User: The target is the growth inhibitor PemK from Sphingomonas, and the site is a surface of strands and loops. The binder is an antibody Fv.

Target sequence: MKRGDVVIAAARGQFTGKPRPYVVVQGDWTLELAATVTLCPITTDLFGIGRVRVPVAAAPGTGLQADSEVEIDRITTLRRSNVAQVVGALPDTVMRRINRSLKNWLDL

Starting Fv: VH: EVQLQQSGAELVRAGSSVKMSCKASGYTFTRSEMNWVKQRPGQGLEWIGYIAPRSDKTKYNEKFKGKTTLTVDKSSSTAYMQLRSLTSEDSAVYFCARLASENGFMTLEYWGQGTTLTVSS VL: DISMTQGTSSLSARLGDRVTISCRASQDIRNLLNWYQQKPDGTVSLLIYYASFLQSGVPSRFSGSGSGTDYSLTISTLEQEDIATYFCQQGYSLPPTFGGGTKLEIK

A model of the two together, with the target as the first chain:
Amino acid sequence: MKRGDVVIAAARGQFTGKPRPYVVVQGDWTLELAATVTLCPITTDLFGIGRVRVPVAAAPGTGLQADSEVEIDRITTLRRSNVAQVVGALPDTVMRRINRSLKNWLDL
Amino acid sequence: EVQLQQSGAELVRAGSSVKMSCKASGYTFTRSEMNWVKQRPGQGLEWIGYIAPRSDKTKYNEKFKGKTTLTVDKSSSTAYMQLRSLTSEDSAVYFCARLASENGFMTLEYWGQGTTLTVSS
Amino acid sequence: DISMTQGTSSLSARLGDRVTISCRASQDIRNLLNWYQQKPDGTVSLLIYYASFLQSGVPSRFSGSGSGTDYSLTISTLEQEDIATYFCQQGYSLPPTFGGGTKLEIK
Repeated sequence: MKRGDVVIAAARGQFTGKPRPYVVVQGDWTLELAATVTLCPITTDLFGIGRVRVPVAAAPGTGLQADSEVEIDRITTLRRSNVAQVVGALPDTVMRRINRSLKNWLDL
Repeated sequence: EVQLQQSGAELVRAGSSVKMSCKASGYTFTRSEMNWVKQRPGQGLEWIGYIAPRSDKTKYNEKFKGKTTLTVDKSSSTAYMQLRSLTSEDSAVYFCARLASENGFMTLEYWGQGTTLTVSS
Repeated sequence: DISMTQGTSSLSARLGDRVTISCRASQDIRNLLNWYQQKPDGTVSLLIYYASFLQSGVPSRFSGSGSGTDYSLTISTLEQEDIATYFCQQGYSLPPTFGGGTKLEIK
């Protein structure tokens, strides 16, 4: 699991939460040791707000079959055990947009 | 309460075209992709494609490219599917179905009642 | 395209029976599998997503299981209203594809 991976996870654990896609936004250097992982949800509820949403096109390498948006304003930290599997990764171009949106959202 | 109300049964001649509709209510039409599915007896279900109502962006199953055109009318919250150059193989029930909002796994959460198309020679 | 096979096209069982419907994918679909119910009047509804998660409002007698290429839908105690055709569908790769369906009848 690395930064930019698209994963299936559940916010409350795999037996009680609805599994859904997230993108890993945590730095790689912390992922080997951390009991938790910091993620942004991915949704097919297409809102189109550029500041808080980053569009992602459906493509085989992403693990997504429908055009989606990354919800920057819903950045969250889950237990590592809540991550069920990696299904793909986002392209570097999308990750650079995510980086810029996170900086803007967090005022960095 | 999401509802997808489809247009009535159609009987049309081979070689002609038909356009059927799917009117959505109970949610914000422009925020969810509308999918279309074909059901023939003995051949099961086939995904045709989807349209994103906000952008008019479409994605088609390659099998249905050239046969099918998906459009929307945002002002009436209605999706349309046109089939061209009809043959007996196009006789089927056609469903519209809305994608589940929180995954990209092609989960079809809400379905219309279906439109029966019969193509006569 | 990923082909989906439901090996049984028709199944008869008694009220109260435990019924299992199988579905096999031509390749690993990573649990990205949905189950749909089509009632005799033609109405289609989602039962199960991600192989094993019940859609809201679906009775708890329905369950899904499996992984990799082999999946199943189980009705623990068959009821009259469960007369329907059941379809699996993979959501792993475009185009999404469906099994041929299993028609369930009460004998």

How do the two meet?

Reply: All structures and binding outcomes here come from computation, not measurement. H: and L: mark the antibody's heavy and light chains, target residues have no prefix, and numbering is sequential along each chain.

The heavy chain covers T43 to F47 and the loop from Q65 to D67. The light chain lies against I8, K18, P19, Q85 and V86, and also reaches Q65. Each candidate is built on the current lead and compared with it.

User: What does H:E33Y do in CDR-H1?

Reply: Computed binding goes up sharply with H:E33Y, and this candidate becomes the current lead. The glutamate rests against L46 alone. Tyrosine keeps that contact, adds T44 and A66, and hydrogen-bonds to the D67 backbone. Nearby, H:Y50 gains a bond to the Q65 backbone, while H:R54 loses one to that of F47. The ring probably helps by bridging two target loops, and removing a negative charge near D67 may contribute.

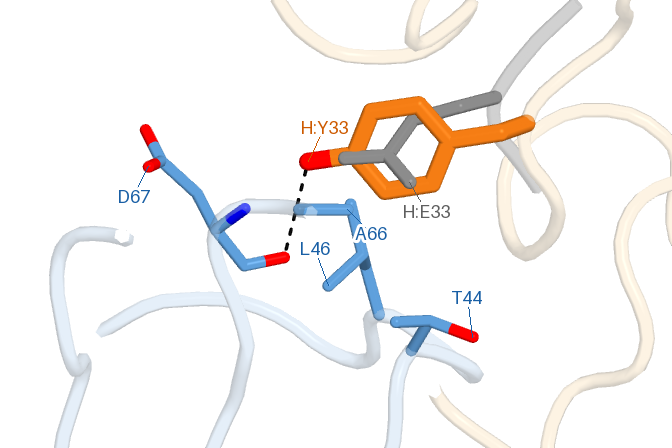
H:E33Y with T44, L46, A66 and D67, showing the old side chain in gray, the new one in orange and target residues in blue. Throughout, dashed lines are the polar contacts of just the one model drawn; the discussion ignores those that don't recur across predictions.

User: And H:L99H in CDR-H3?

Reply: H:L99H is disfavored by the calculation. Either side chain sits against T44, but the surroundings shift: H:R31 loses its packing against L46, and H:Y50 bonds to the backbone of D67 instead of Q65. Polar histidine may suit this spot less than leucine, though the contacts give no clear cause.

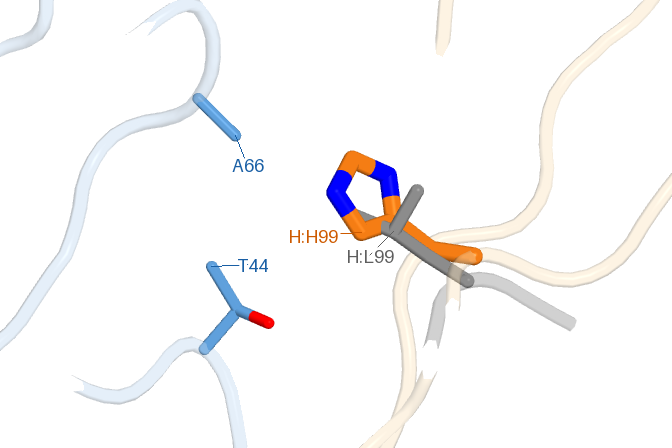
H:L99H beside target residues T44 and A66.

User: How does L:L32D in CDR-L1 fare?

Reply: The modelled interaction gets much weaker with L:L32D. Leucine grazes I8, whereas aspartate makes no lasting contact, and neighboring L:R30 loses a hydrogen bond to Q85. A charged group is probably costly beside nonpolar I8, where it has no partner.

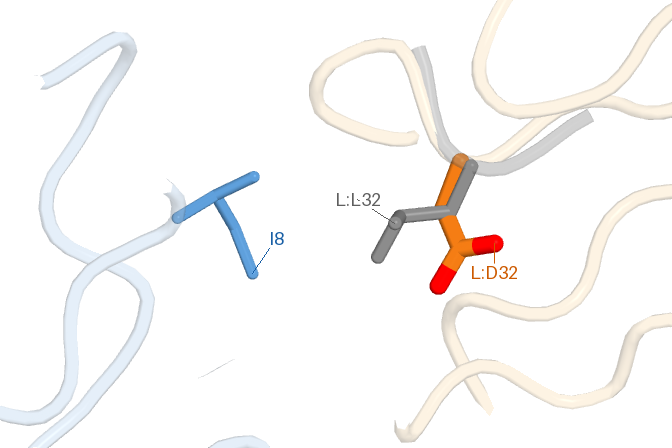
L:L32D near target residue I8.

User: What about H:R31Q in CDR-H1?

Reply: H:R31Q is expected to reduce affinity. Arginine forms a salt bridge with D45, lies along D45, L46 and F47, and shares a backbone-to-backbone hydrogen bond with L46. Glutamine retains only the packing against D45. Those losses apparently outweigh any relief from removing a positive charge near the target's R53.

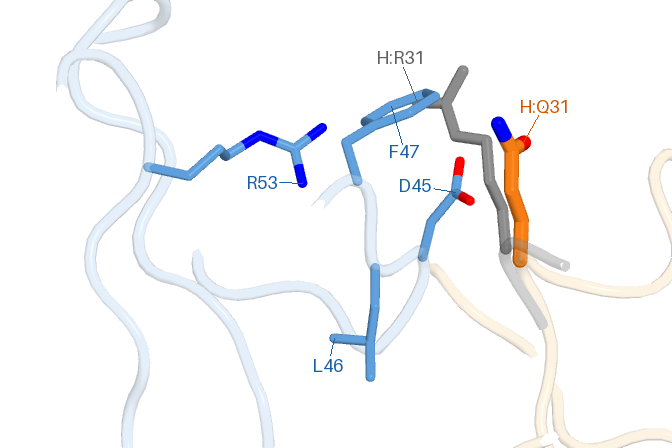
H:R31Q with target residues D45, L46, F47 and R53.

User: What happens with H:A52V in CDR-H2?

Reply: Computed binding drops steeply with H:A52V. Alanine and valine both only brush L46, yet H:R31 no longer packs against that residue, and the hydrogen bonds from H:Y50 to Q65 and H:A100 to T44 disappear. The branched side chain may be too bulky here, nudging other residues out of place.

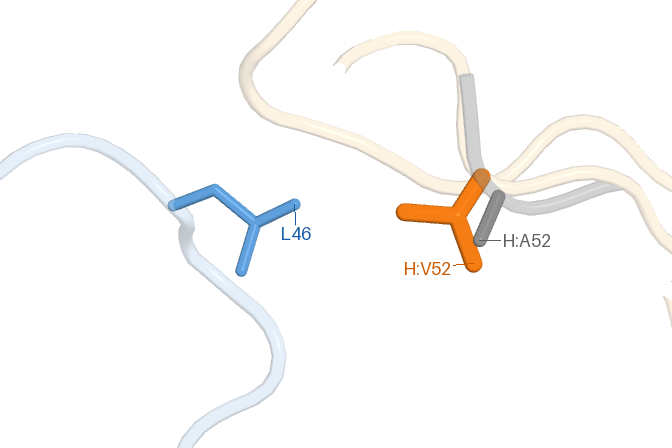
H:A52V next to target residue L46.

User: How does H:R31M compare with the current lead?

Reply: The calculation strongly disfavors H:R31M. Methionine still touches D45 and keeps the backbone bond to L46, but gives up the salt bridge and the packing against L46 and F47. This suggests that a long, flexible side chain is not enough, and that acidic D45 needs a complementary tip.

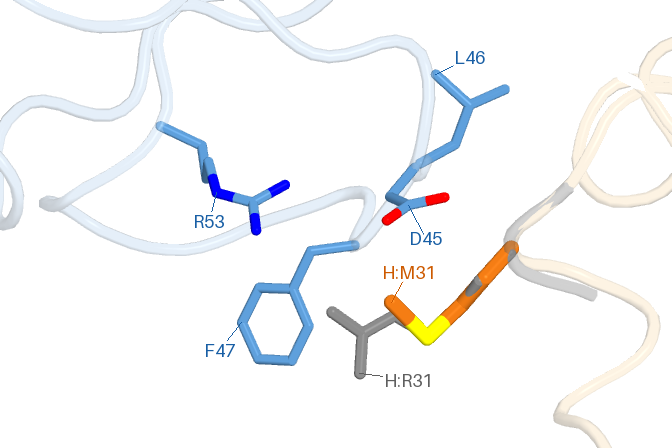
H:R31M with target residues D45, L46, F47 and R53.

User: And L:Y92H in CDR-L3?

Reply: Computed binding is essentially unchanged by L:Y92H, so the current lead keeps its tyrosine. Both residues hydrogen-bond to Q65 through their own backbone, which probably explains why exchanging the rings matters little.

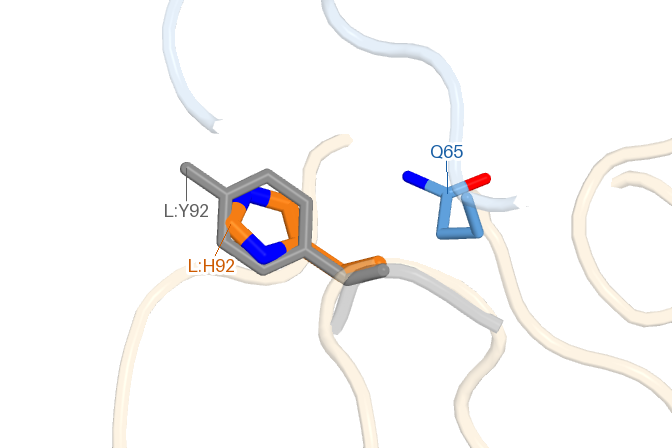
L:Y92H beside target residue Q65.

User: What does L:F53L do in CDR-L2?

Reply: With L:F53L, the modelled interaction gets weaker. Leucine meets P19 as phenylalanine does, while farther away H:R31 loses its packing against L46, among other shifts. Aromatic faces often pair well with proline rings, so a poorer fit at P19 is a plausible reason.

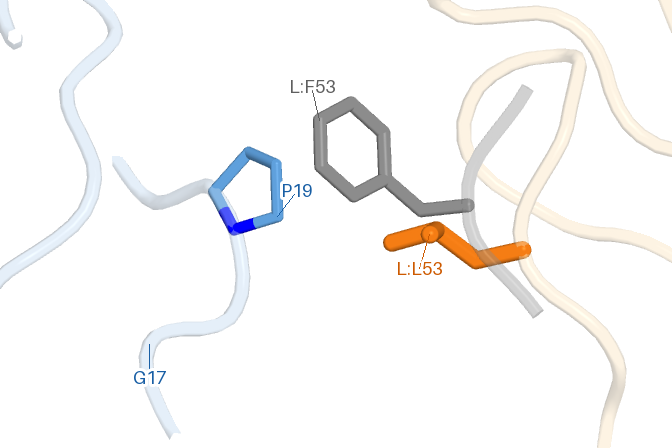
L:F53L with target residues G17 and P19.

User: What about H:Y50L in CDR-H2?

Reply: Computed binding goes down with H:Y50L. Tyrosine rests against A66 and hydrogen-bonds to the Q65 backbone, while leucine has no persistent contact with the target. It probably lacks the reach, as well as the hydroxyl. New bonds from H:R54 to the L46 and F47 backbones do not appear to compensate.

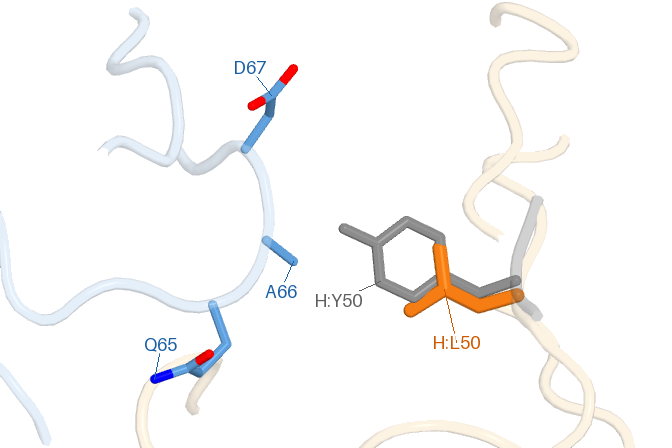
H:Y50L with target residues Q65, A66 and D67.

User: And in the light chain, L:Y50T?

Reply: This CDR-L2 substitution is expected to reduce affinity. Tyrosine spreads over I8, P19 and A84 and hydrogen-bonds to Q85, but threonine reaches only I8. L:R30 also loses a bond to Q85. Although H:F105 and L:L32 pick up contact with V87, the small side chain seems to leave too much of this patch uncovered.

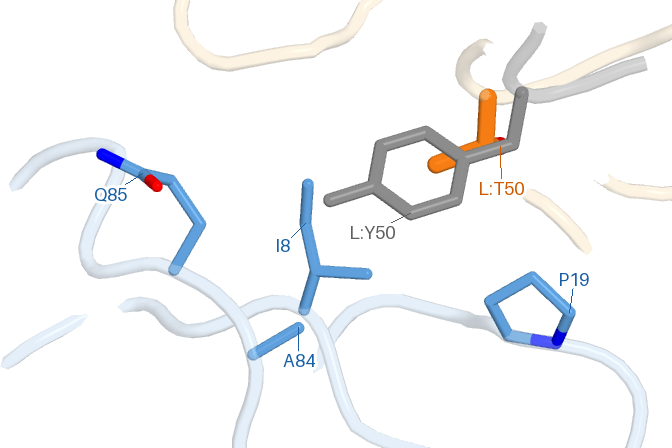
L:Y50T with target residues I8, P19, A84 and Q85.

User: How does H:N103V in CDR-H3 fare?

Reply: The modelled interaction gets stronger, and H:N103V joins H:E33Y in the current lead. Asparagine just skims P21, while valine lightly touches I8, P19, R20 and P21. The backbones of H:M106 and L:G91 gain hydrogen bonds to Q65, though H:F105 loses its packing against I8 and P21. Valine may better match this largely nonpolar patch, but its contacts are so light that the benefit could come from the loop resettling.

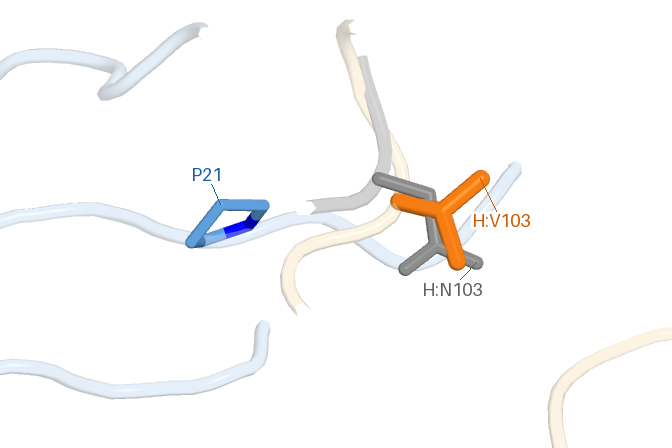
H:N103V near target residue P21.

User: What happens with H:K57H in CDR-H2?

Reply: H:K57H is expected to reduce affinity greatly. Lysine lies against D67 and forms a salt bridge with it, whereas histidine offers only a hydrogen bond. Being shorter and mostly uncharged, it is probably a poor replacement in that ion pair.

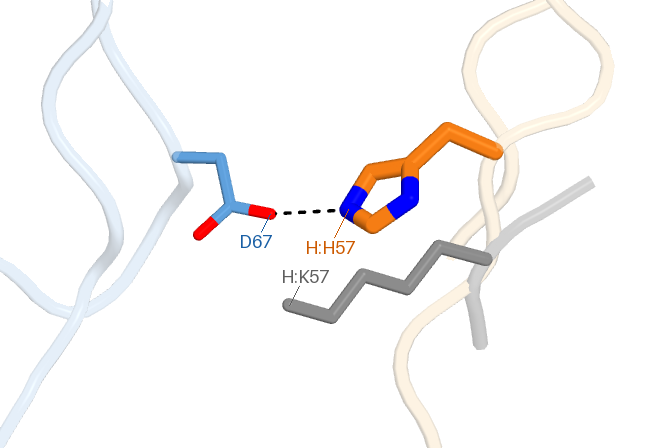
H:K57H beside target residue D67.

User: What does H:R31H do?

Reply: H:R31H lowers computed binding. Histidine preserves the backbone bond to L46 and the packing against L46 and F47, but a hydrogen bond replaces the salt bridge to D45. Glutamine, methionine and histidine all lose that bridge and all fall behind, which points to arginine's charge as the important feature.

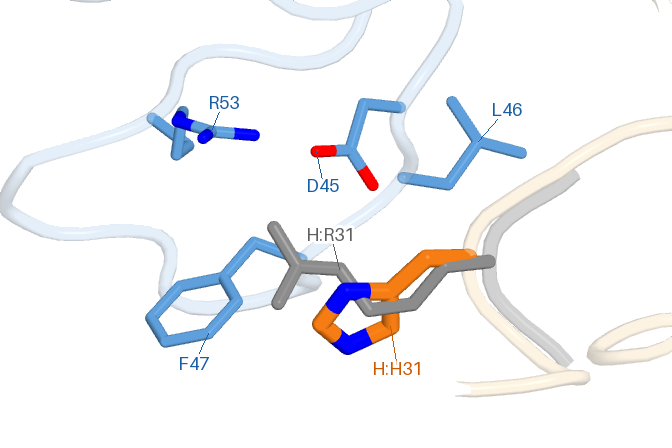
H:R31H with target residues D45, L46, F47 and R53.

User: And L:L94Q in CDR-L3?

Reply: The calculation disfavors L:L94Q. Glutamine keeps leucine's contact with Q65 and adds a hydrogen bond to its backbone. However, H:Y50 switches its own bond from that backbone to D67's, and H:R31 loses its packing against L46. The new bond may simply displace an existing one while unsettling the heavy chain.

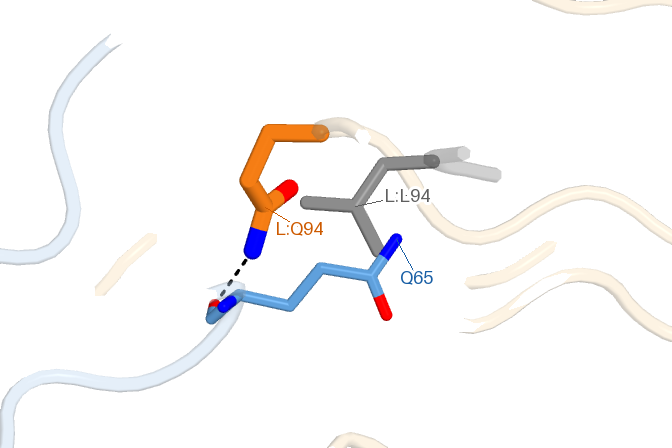
L:L94Q next to target residue Q65.

User: What about L:L32F?

Reply: L:L32F is expected to enhance affinity, and this candidate becomes the current lead. Before the substitution, leucine makes only a glancing contact with Q85. Phenylalanine settles against I8, Q85 and V87, with no contacts changing elsewhere. Together with the aspartate result, this suggests that these strand residues suit a large nonpolar partner.

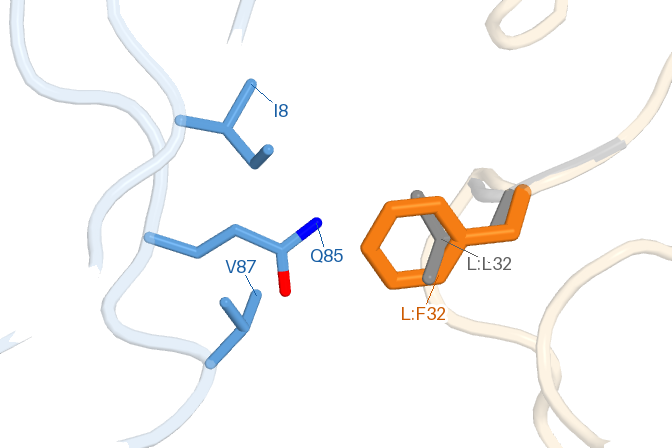
L:L32F with target residues I8, Q85 and V87.

User: Which design comes out best overall?

Reply: The candidate carrying H:E33Y, H:N103V and L:L32F does. Its computed binding is far stronger than that of the starting Fv, and its interface is predicted with confidence.

Final Fv: VH: EVQLQQSGAELVRAGSSVKMSCKASGYTFTRSYMNWVKQRPGQGLEWIGYIAPRSDKTKYNEKFKGKTTLTVDKSSSTAYMQLRSLTSEDSAVYFCARLASEVGFMTLEYWGQGTTLTVSS VL: DISMTQGTSSLSARLGDRVTISCRASQDIRNFLNWYQQKPDGTVSLLIYYASFLQSGVPSRFSGSGSGTDYSLTISTLEQEDIATYFCQQGYSLPPTFGGGTKLEIK

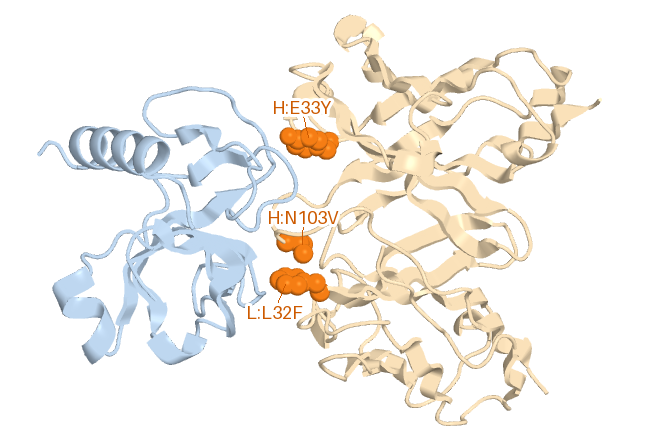
The whole final complex, with the target in pale blue, the binder in pale orange and side chains that differ from the start as orange spheres.

User: What does this target want from a binder?

Reply: The predictions favor positive charges facing the loop aspartates, with H:R31 at D45 and H:K57 at D67. They also favor aromatic coverage: H:Y33 across T44, L46 and A66, H:Y50 at Q65 and A66, L:F32 and L:Y50 around I8 and Q85, and L:F53 on P19.

In supporting positions, they prefer small H:A52 and nonpolar H:L99, H:V103 and L:L94, although each is compared with only one alternative. L:Y92, which makes its contact through the backbone, tolerates histidine.

The calculations argue against neutralizing either salt bridge, shrinking the aromatics that cover the target, adding bulk at H:A52, or placing an acid beside I8. An extra hydrogen bond is no guarantee of stronger predicted binding when other contacts are lost with it.